# Side-chain swaps in a minibinder against a DUF424 protein

The target is a DUF424 domain-containing protein from unclassified Candidatus Micrarchaeota.

Target sequence, possibly one domain of the protein: MYAKLHEKDYKGFKRRVVAVCDAKLLGKIFESNGHVLDLKAYRSFYEGERVTVTRLGEMLEGIENVNLIGEKSIEAASKHIKVSLEKARIIGGVPHLQYYKL

Starting minibinder, 91 residues: LSVTFDLDKAIVTIGDEETSLSDLILEDIIEDEFSITKYYISKDGSLEVLVDILRPTPDDPITNVFVRFDGYIYDQQFRNGELVRVAKYKN

The target's site spans strands bearing Lys8, Tyr10, Phe13 and Arg15, a helical patch around Phe45, and further strand surfaces around His35 and Tyr100. All structures and outcomes here are computed rather than measured, so real binding may differ.

Each mutant is built from and compared with the reference, the best design so far. Swapped residues belong to the binder, and the residues they contact belong to the target.

## Aspartate 28 to tyrosine, arginine 68 to isoleucine

Asp28 hydrogen-bonds to target Tyr10, while Arg68 bonds to the Lys11 backbone and rests on Phe13. What happens when both lose their charge?

Result: The mutant is predicted to impair binding severely. It cannot be placed reliably on the target, so its contacts are unknown. Losing the original hydrogen bonds may contribute.

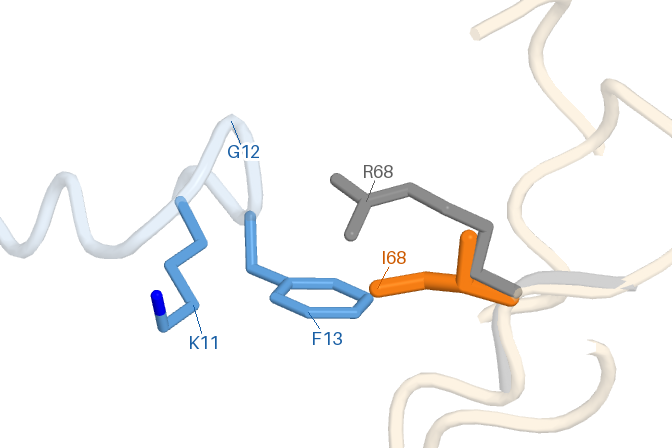
Arginine 68 to isoleucine, overlaid on the reference pose near target Lys11 and Phe13, with the old side chain gray, the new orange and target residues blue. Each close-up shows one of several predicted models, with close polar atoms joined by dashes; the description keeps to bonds found in a majority of the models.

## Isoleucine 30 to leucine, arginine 79 to lysine

Ile30 touches target Tyr10, and Arg79 lies against Gln98 and Tyr100, near the like-charged Arg89. Do conservative swaps matter here?

Result: Predicted binding is essentially unchanged. Leu30 keeps Tyr10 and Lys79 keeps Tyr100, suggesting that similar chemistry does much the same job.

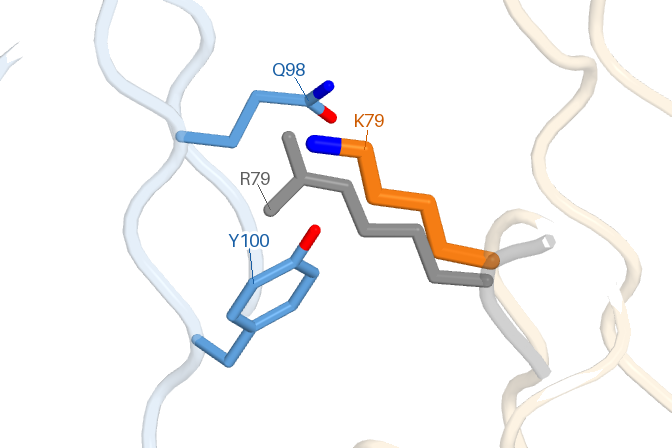
Arginine 79 to lysine, beside target Gln98 and Tyr100.

## Phenylalanine 34 to aspartate, arginine 68 to threonine

Loop residue Phe34 nestles against target Tyr42, Ser44 and Phe45, while Arg68 reaches Lys11 and Phe13. How do small polar replacements fare?

Result: They underperform badly in silico. Asp34 gains a salt bridge to Lys4 and a hydrogen bond to Ser44 but leaves Tyr42, and Thr68 makes no lasting contact. The new polar links probably cannot repay the lost packing.

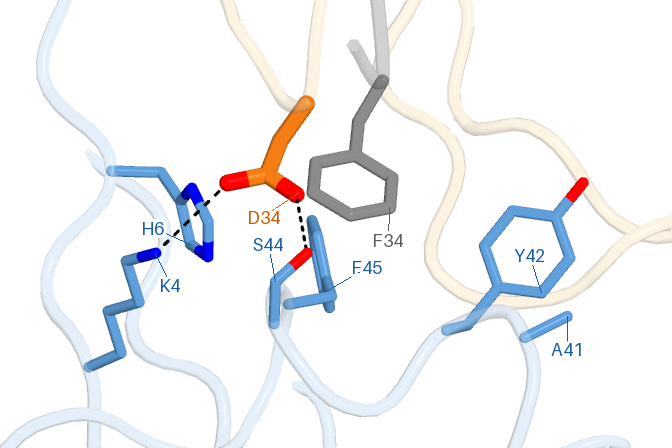
Phenylalanine 34 to aspartate, among target Lys4, Tyr42, Ser44 and Phe45.

## Aspartate 8 to glutamate, arginine 85 to lysine

Asp8 has no stable target partner, whereas Arg85 touches Glu64 and hydrogen-bonds to the Lys101 backbone. What follows from swaps that preserve charge?

Result: The mutant matches the reference in silico. Glu8 stays unengaged, and Lys85 forms a salt bridge with Glu64 that may offset the lost backbone bond.

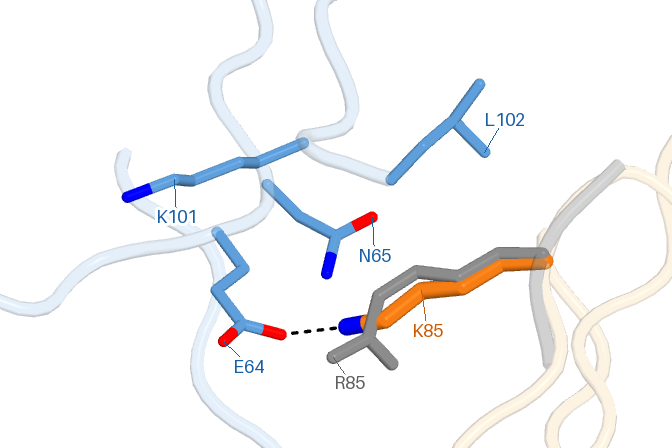
Arginine 85 to lysine, near target Glu64 and Lys101.

## Aspartate 32 to lysine, arginine 85 to glutamine

Asp32 forms a salt bridge with target Lys8, and Arg85 meets Glu64 and Lys101. What if one charge is reversed and the other removed?

Result: Predicted binding is greatly impaired, and no dependable bound arrangement emerges. Repulsion between binder Lys32 and target Lys8 is plausible, though Gln85 may share the blame.

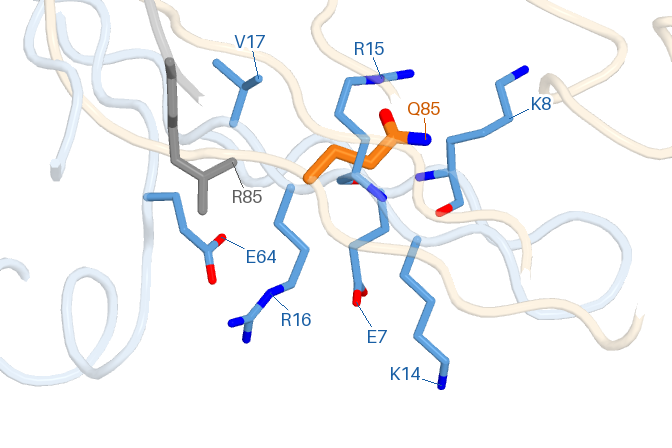
Arginine 85 to glutamine, overlaid on the reference pose, with target residues including Lys8, Arg15 and Glu64.

## Isoleucine 30 to leucine, tyrosine 39 to leucine

Both strand residues touch target Tyr10, and Tyr39 also spans Lys11 and Phe13. How do two leucines compare?

Result: This mutant underperforms in silico. Both leucines contact only Tyr10. Since Leu30 is tolerated in an earlier mutant, losing the broad Tyr39 ring is the likelier cause.

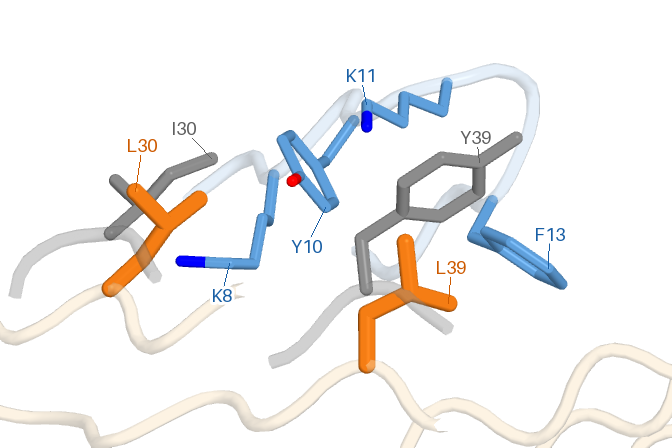
Tyrosine 39 to leucine and isoleucine 30 to leucine, around target Tyr10, Lys11 and Phe13.

## Leucine 54 to methionine, aspartate 60 to glutamate

Leu54 sits against target Val17 and Phe45, while Asp60 hydrogen-bonds to Gln98. What does extra length do?

Result: Predicted binding stays level. Met54 adds His6 and Arg15 to its partners, and Glu60 trades its hydrogen bond for a salt bridge to Arg89. The cost of ordering more flexible chains may cancel these gains.

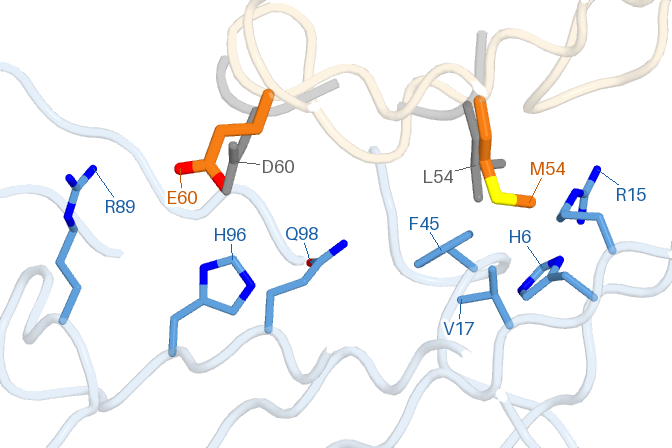
Leucine 54 to methionine and aspartate 60 to glutamate, with target Val17, Phe45, Arg89 and Gln98.

## Isoleucine 62 to serine, phenylalanine 66 to isoleucine

Along one binder strand, Ile62 touches target Gln98 and Phe66 covers Phe13 and Lys14. What comes of shrinking both?

Result: The pair is predicted to impair binding. Ser62 only grazes Gln98, while Ile66 keeps Phe13 and exchanges Lys14 for Arg15. Less buried nonpolar surface is a likely reason.

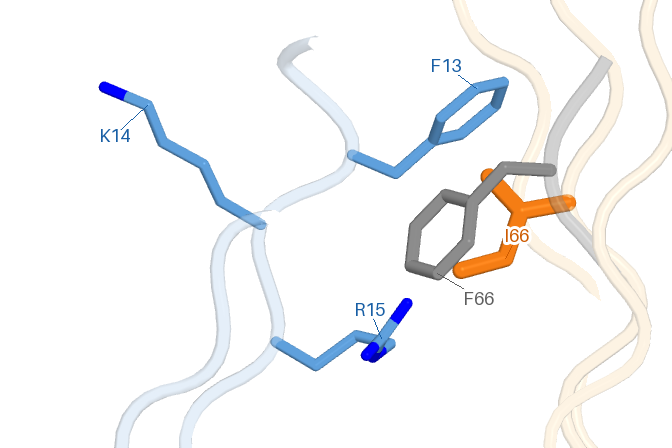
Phenylalanine 66 to isoleucine, beside target Phe13, Lys14 and Arg15.

## Arginine 68 to isoleucine, glutamine 77 to leucine

Arg68 hydrogen-bonds to the target's Lys11 backbone, and Gln77 bonds to Asn65 while touching Tyr100. Do nonpolar side chains suit these positions?

Result: In silico, the mutant underperforms. Ile68 merely brushes Lys11, and Leu77 retains only Tyr100. Neither side chain can hydrogen-bond, which may explain the decline.

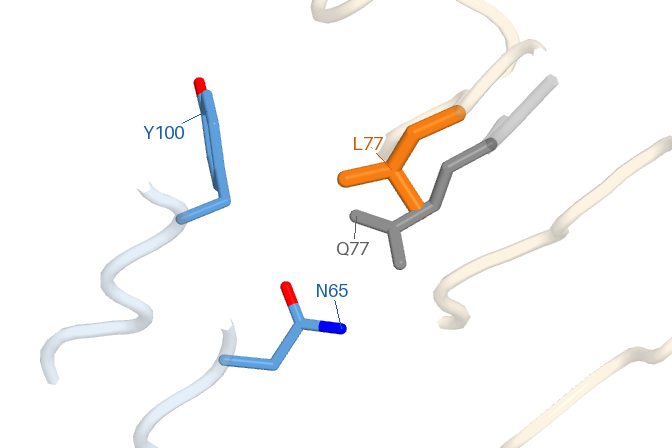
Glutamine 77 to leucine, next to target Asn65 and Tyr100.

## Glutamate 48 to arginine, phenylalanine 66 to isoleucine

Glu48 skims target Phe13, while Phe66 lies against Phe13 and Lys14. How does this combination fare?

Result: It is predicted to impair binding sharply. Arg48 finds no steady partner, Ile66 keeps only Phe13, and binder Tyr39 and Arg68 both lose that ring. Added positive charge near a lysine-rich stretch of the target may compound the disturbed packing.

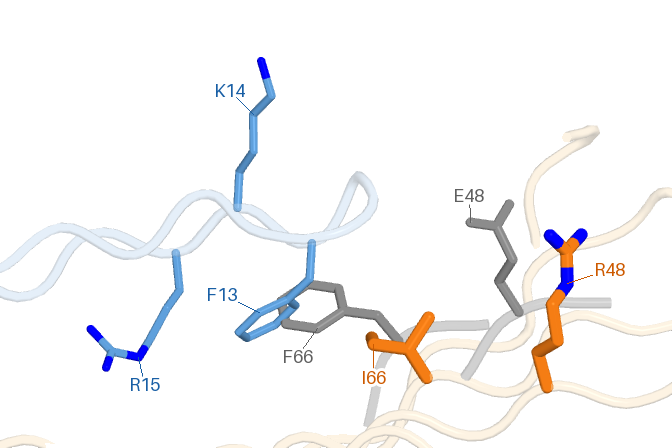
Phenylalanine 66 to isoleucine and glutamate 48 to arginine, near target Phe13, Lys14 and Arg15.

## Threonine 37 to isoleucine, leucine 50 to alanine

Thr37 hydrogen-bonds to target Lys8, and Leu50, on the next strand, touches Tyr10 and Phe13. What if one grows while the other shrinks?

Result: The mutant outperforms in silico and becomes the reference, carrying both swaps forward. Ile37 lies against Lys8 and Tyr10, while Ala50 keeps Phe13. Isoleucine probably suits the lysine's hydrocarbon stem and the tyrosine ring, and alanine may make room, but neither swap is tested alone.

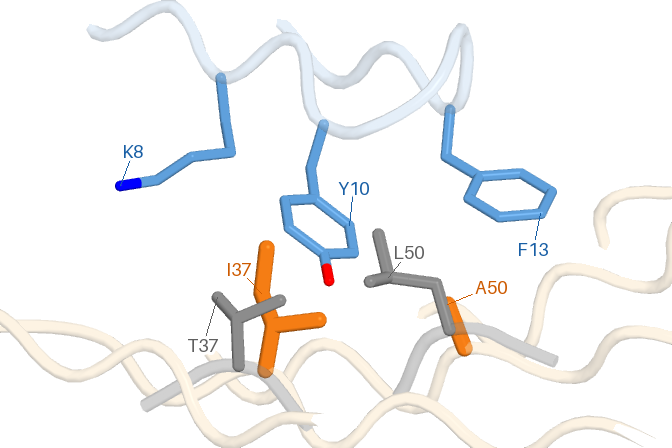
Threonine 37 to isoleucine and leucine 50 to alanine, with target Lys8, Tyr10 and Phe13.

## Aspartate 59 to threonine, arginine 79 to phenylalanine

In the new reference, loop residue Asp59 lightly touches target Gly34, His35 and Val36. Arg79 contacts Gln98 and Tyr100, hydrogen-bonding to the latter. How do uncharged replacements do?

Result: Together they are predicted to improve binding, and both join the reference. Thr59 settles against His35 and Val36 and bonds to the Val36 backbone, while Phe79 covers Gln98 and Tyr100. A better-seated loop, removal of a positive charge near target Arg89, or both could be responsible.

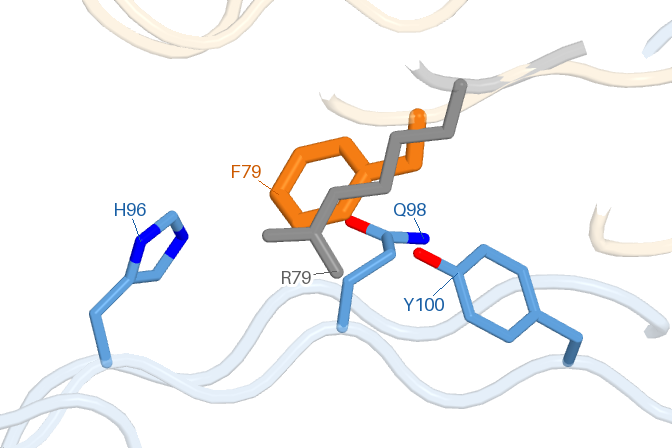
Arginine 79 to phenylalanine, beside target His96, Gln98 and Tyr100.

## Arginine 55 to leucine, isoleucine 73 to leucine

Arg55 grazes target Tyr42 from a loop, and Ile73 rests on Phe13. What does leucine bring to each?

Result: The mutant underperforms by a wide margin in silico. Leu55 remains peripheral and Leu73 still meets Phe13, so their contacts explain little. Binder Thr59 and Asp60 lose target His35, hinting at a shifted loop.

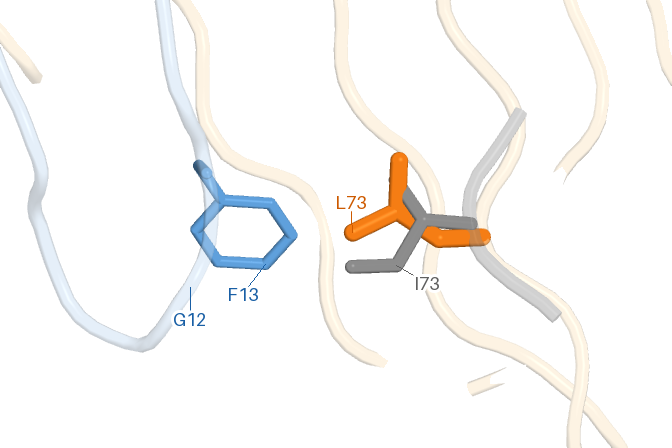
Isoleucine 73 to leucine, near target Gly12 and Phe13.

## Tyrosine 39 to isoleucine, threonine 57 to valine

Tyr39 spans target Tyr10, Lys11 and Phe13, while Thr57 has faint contacts that include Tyr42 and Tyr46. Do branched nonpolar residues fit?

Result: Modelled binding is heavily impaired. Ile39 keeps only Tyr10, Val57 brushes Tyr42, and binder Pro56 loses its backbone hydrogen bond to target Tyr46. As with Leu39, the missing ring probably matters, and the loop change may add to the loss.

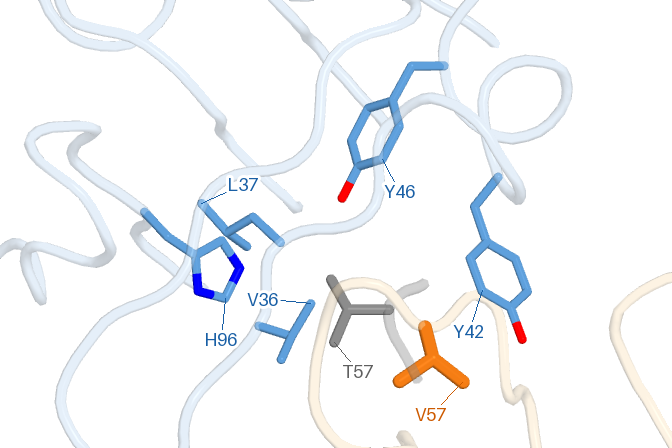
Threonine 57 to valine, among target Val36, Tyr42 and Tyr46.

## Phenylalanine 66 to leucine, phenylalanine 79 to valine

Phe66 contacts target Phe13 and Lys14, and Phe79 contacts Gln98 and Tyr100. What happens with aliphatic side chains instead?

Result: These swaps are predicted to impair binding. Leu66 holds only Phe13, and Val79 scarcely reaches Gln98. Smaller residues seem to cover these surfaces less well.

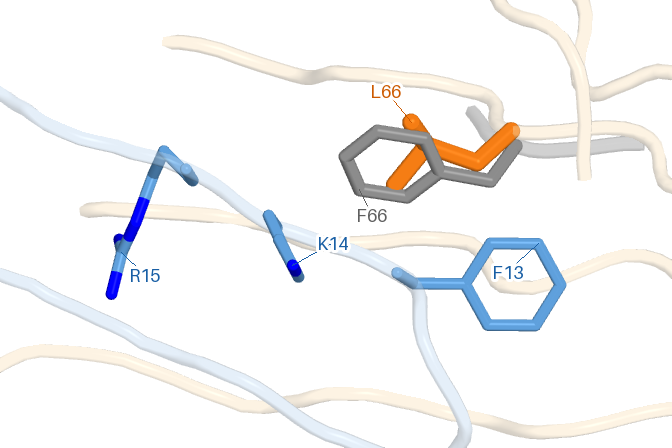
Phenylalanine 66 to leucine, beside target Phe13, Lys14 and Arg15.

## Isoleucine 37 to tyrosine, phenylalanine 79 to threonine

Ile37 touches target Lys8 and Tyr10, while Phe79 lies over Gln98 and Tyr100. What if one position gains a ring and the other loses one?

Result: The combination underperforms in silico. Tyr37 keeps both partners, but Thr79 hardly reaches either of its own. The parallel with Val79 points to lost packing there, without clearing Tyr37.

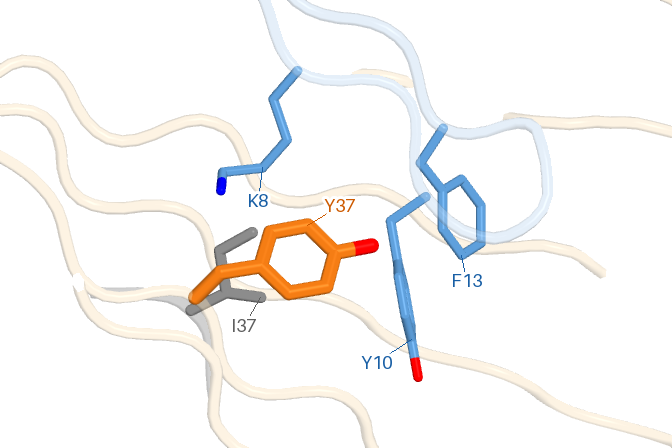
Isoleucine 37 to tyrosine, with target Lys8, Tyr10 and Phe13.

## Phenylalanine 34 to leucine, phenylalanine 79 to tyrosine

Phe34 meets target Tyr42, Ser44 and Phe45, and Phe79 meets Gln98 and Tyr100. How do related side chains compare?

Result: Predicted binding is strongly impaired. Leu34 retains only Phe45, and binder Pro56 loses its bond to target Tyr46. Tyr79 keeps both partners, making position 34 the likelier cause, although the added hydroxyl could also matter.

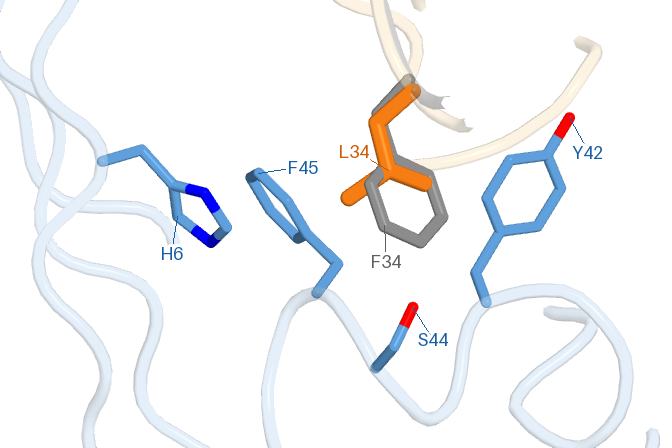
Phenylalanine 34 to leucine, among target His6, Tyr42, Ser44 and Phe45.

## The final design and what this target wants

The best design combines threonine 37 to isoleucine, leucine 50 to alanine, aspartate 59 to threonine and arginine 79 to phenylalanine. It far outperforms the start in silico, with a confidently predicted interface.

Final sequence: LSVTFDLDKAIVTIGDEETSLSDLILEDIIEDEFSIIKYYISKDGSLEVAVDILRPTPTDPITNVFVRFDGYIYDQQFFNGELVRVAKYKN

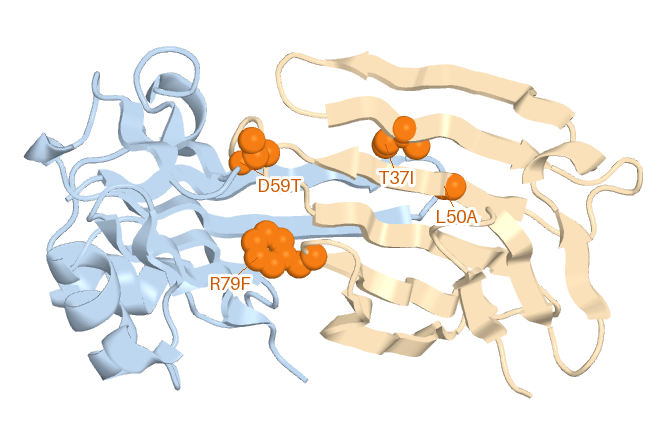
The final complex, with the target pale blue, the binder pale orange and side chains that differ from the start as orange spheres.

Because the swaps come in pairs, preferences at single positions are inferences. The predictions favor aromatic binder residues against the target's rings: Phe34 at Tyr42 and Phe45, Tyr39 at Tyr10 and Phe13, Phe66 at Phe13, and Phe79 at Tyr100. They also favor nonpolar Ile37 together with small Ala50, and a neutral hydrogen-bonding residue, Thr59, at the target's Val36 backbone.

Around this packing, the favored designs keep polar links from binder Asp28 to target Tyr10, Asp32 to Lys8, Asp52 to Arg15, Arg68 to the Lys11 backbone and Gln77 to Asn65. Conservative swaps appear tolerated at binder positions 8, 30, 54, 60 and 85. The predictions argue against shrinking the aromatic residues, shortening Arg68, placing positive charge at binder positions 32 or 48, or unseating the loop that carries Pro56 and Thr59.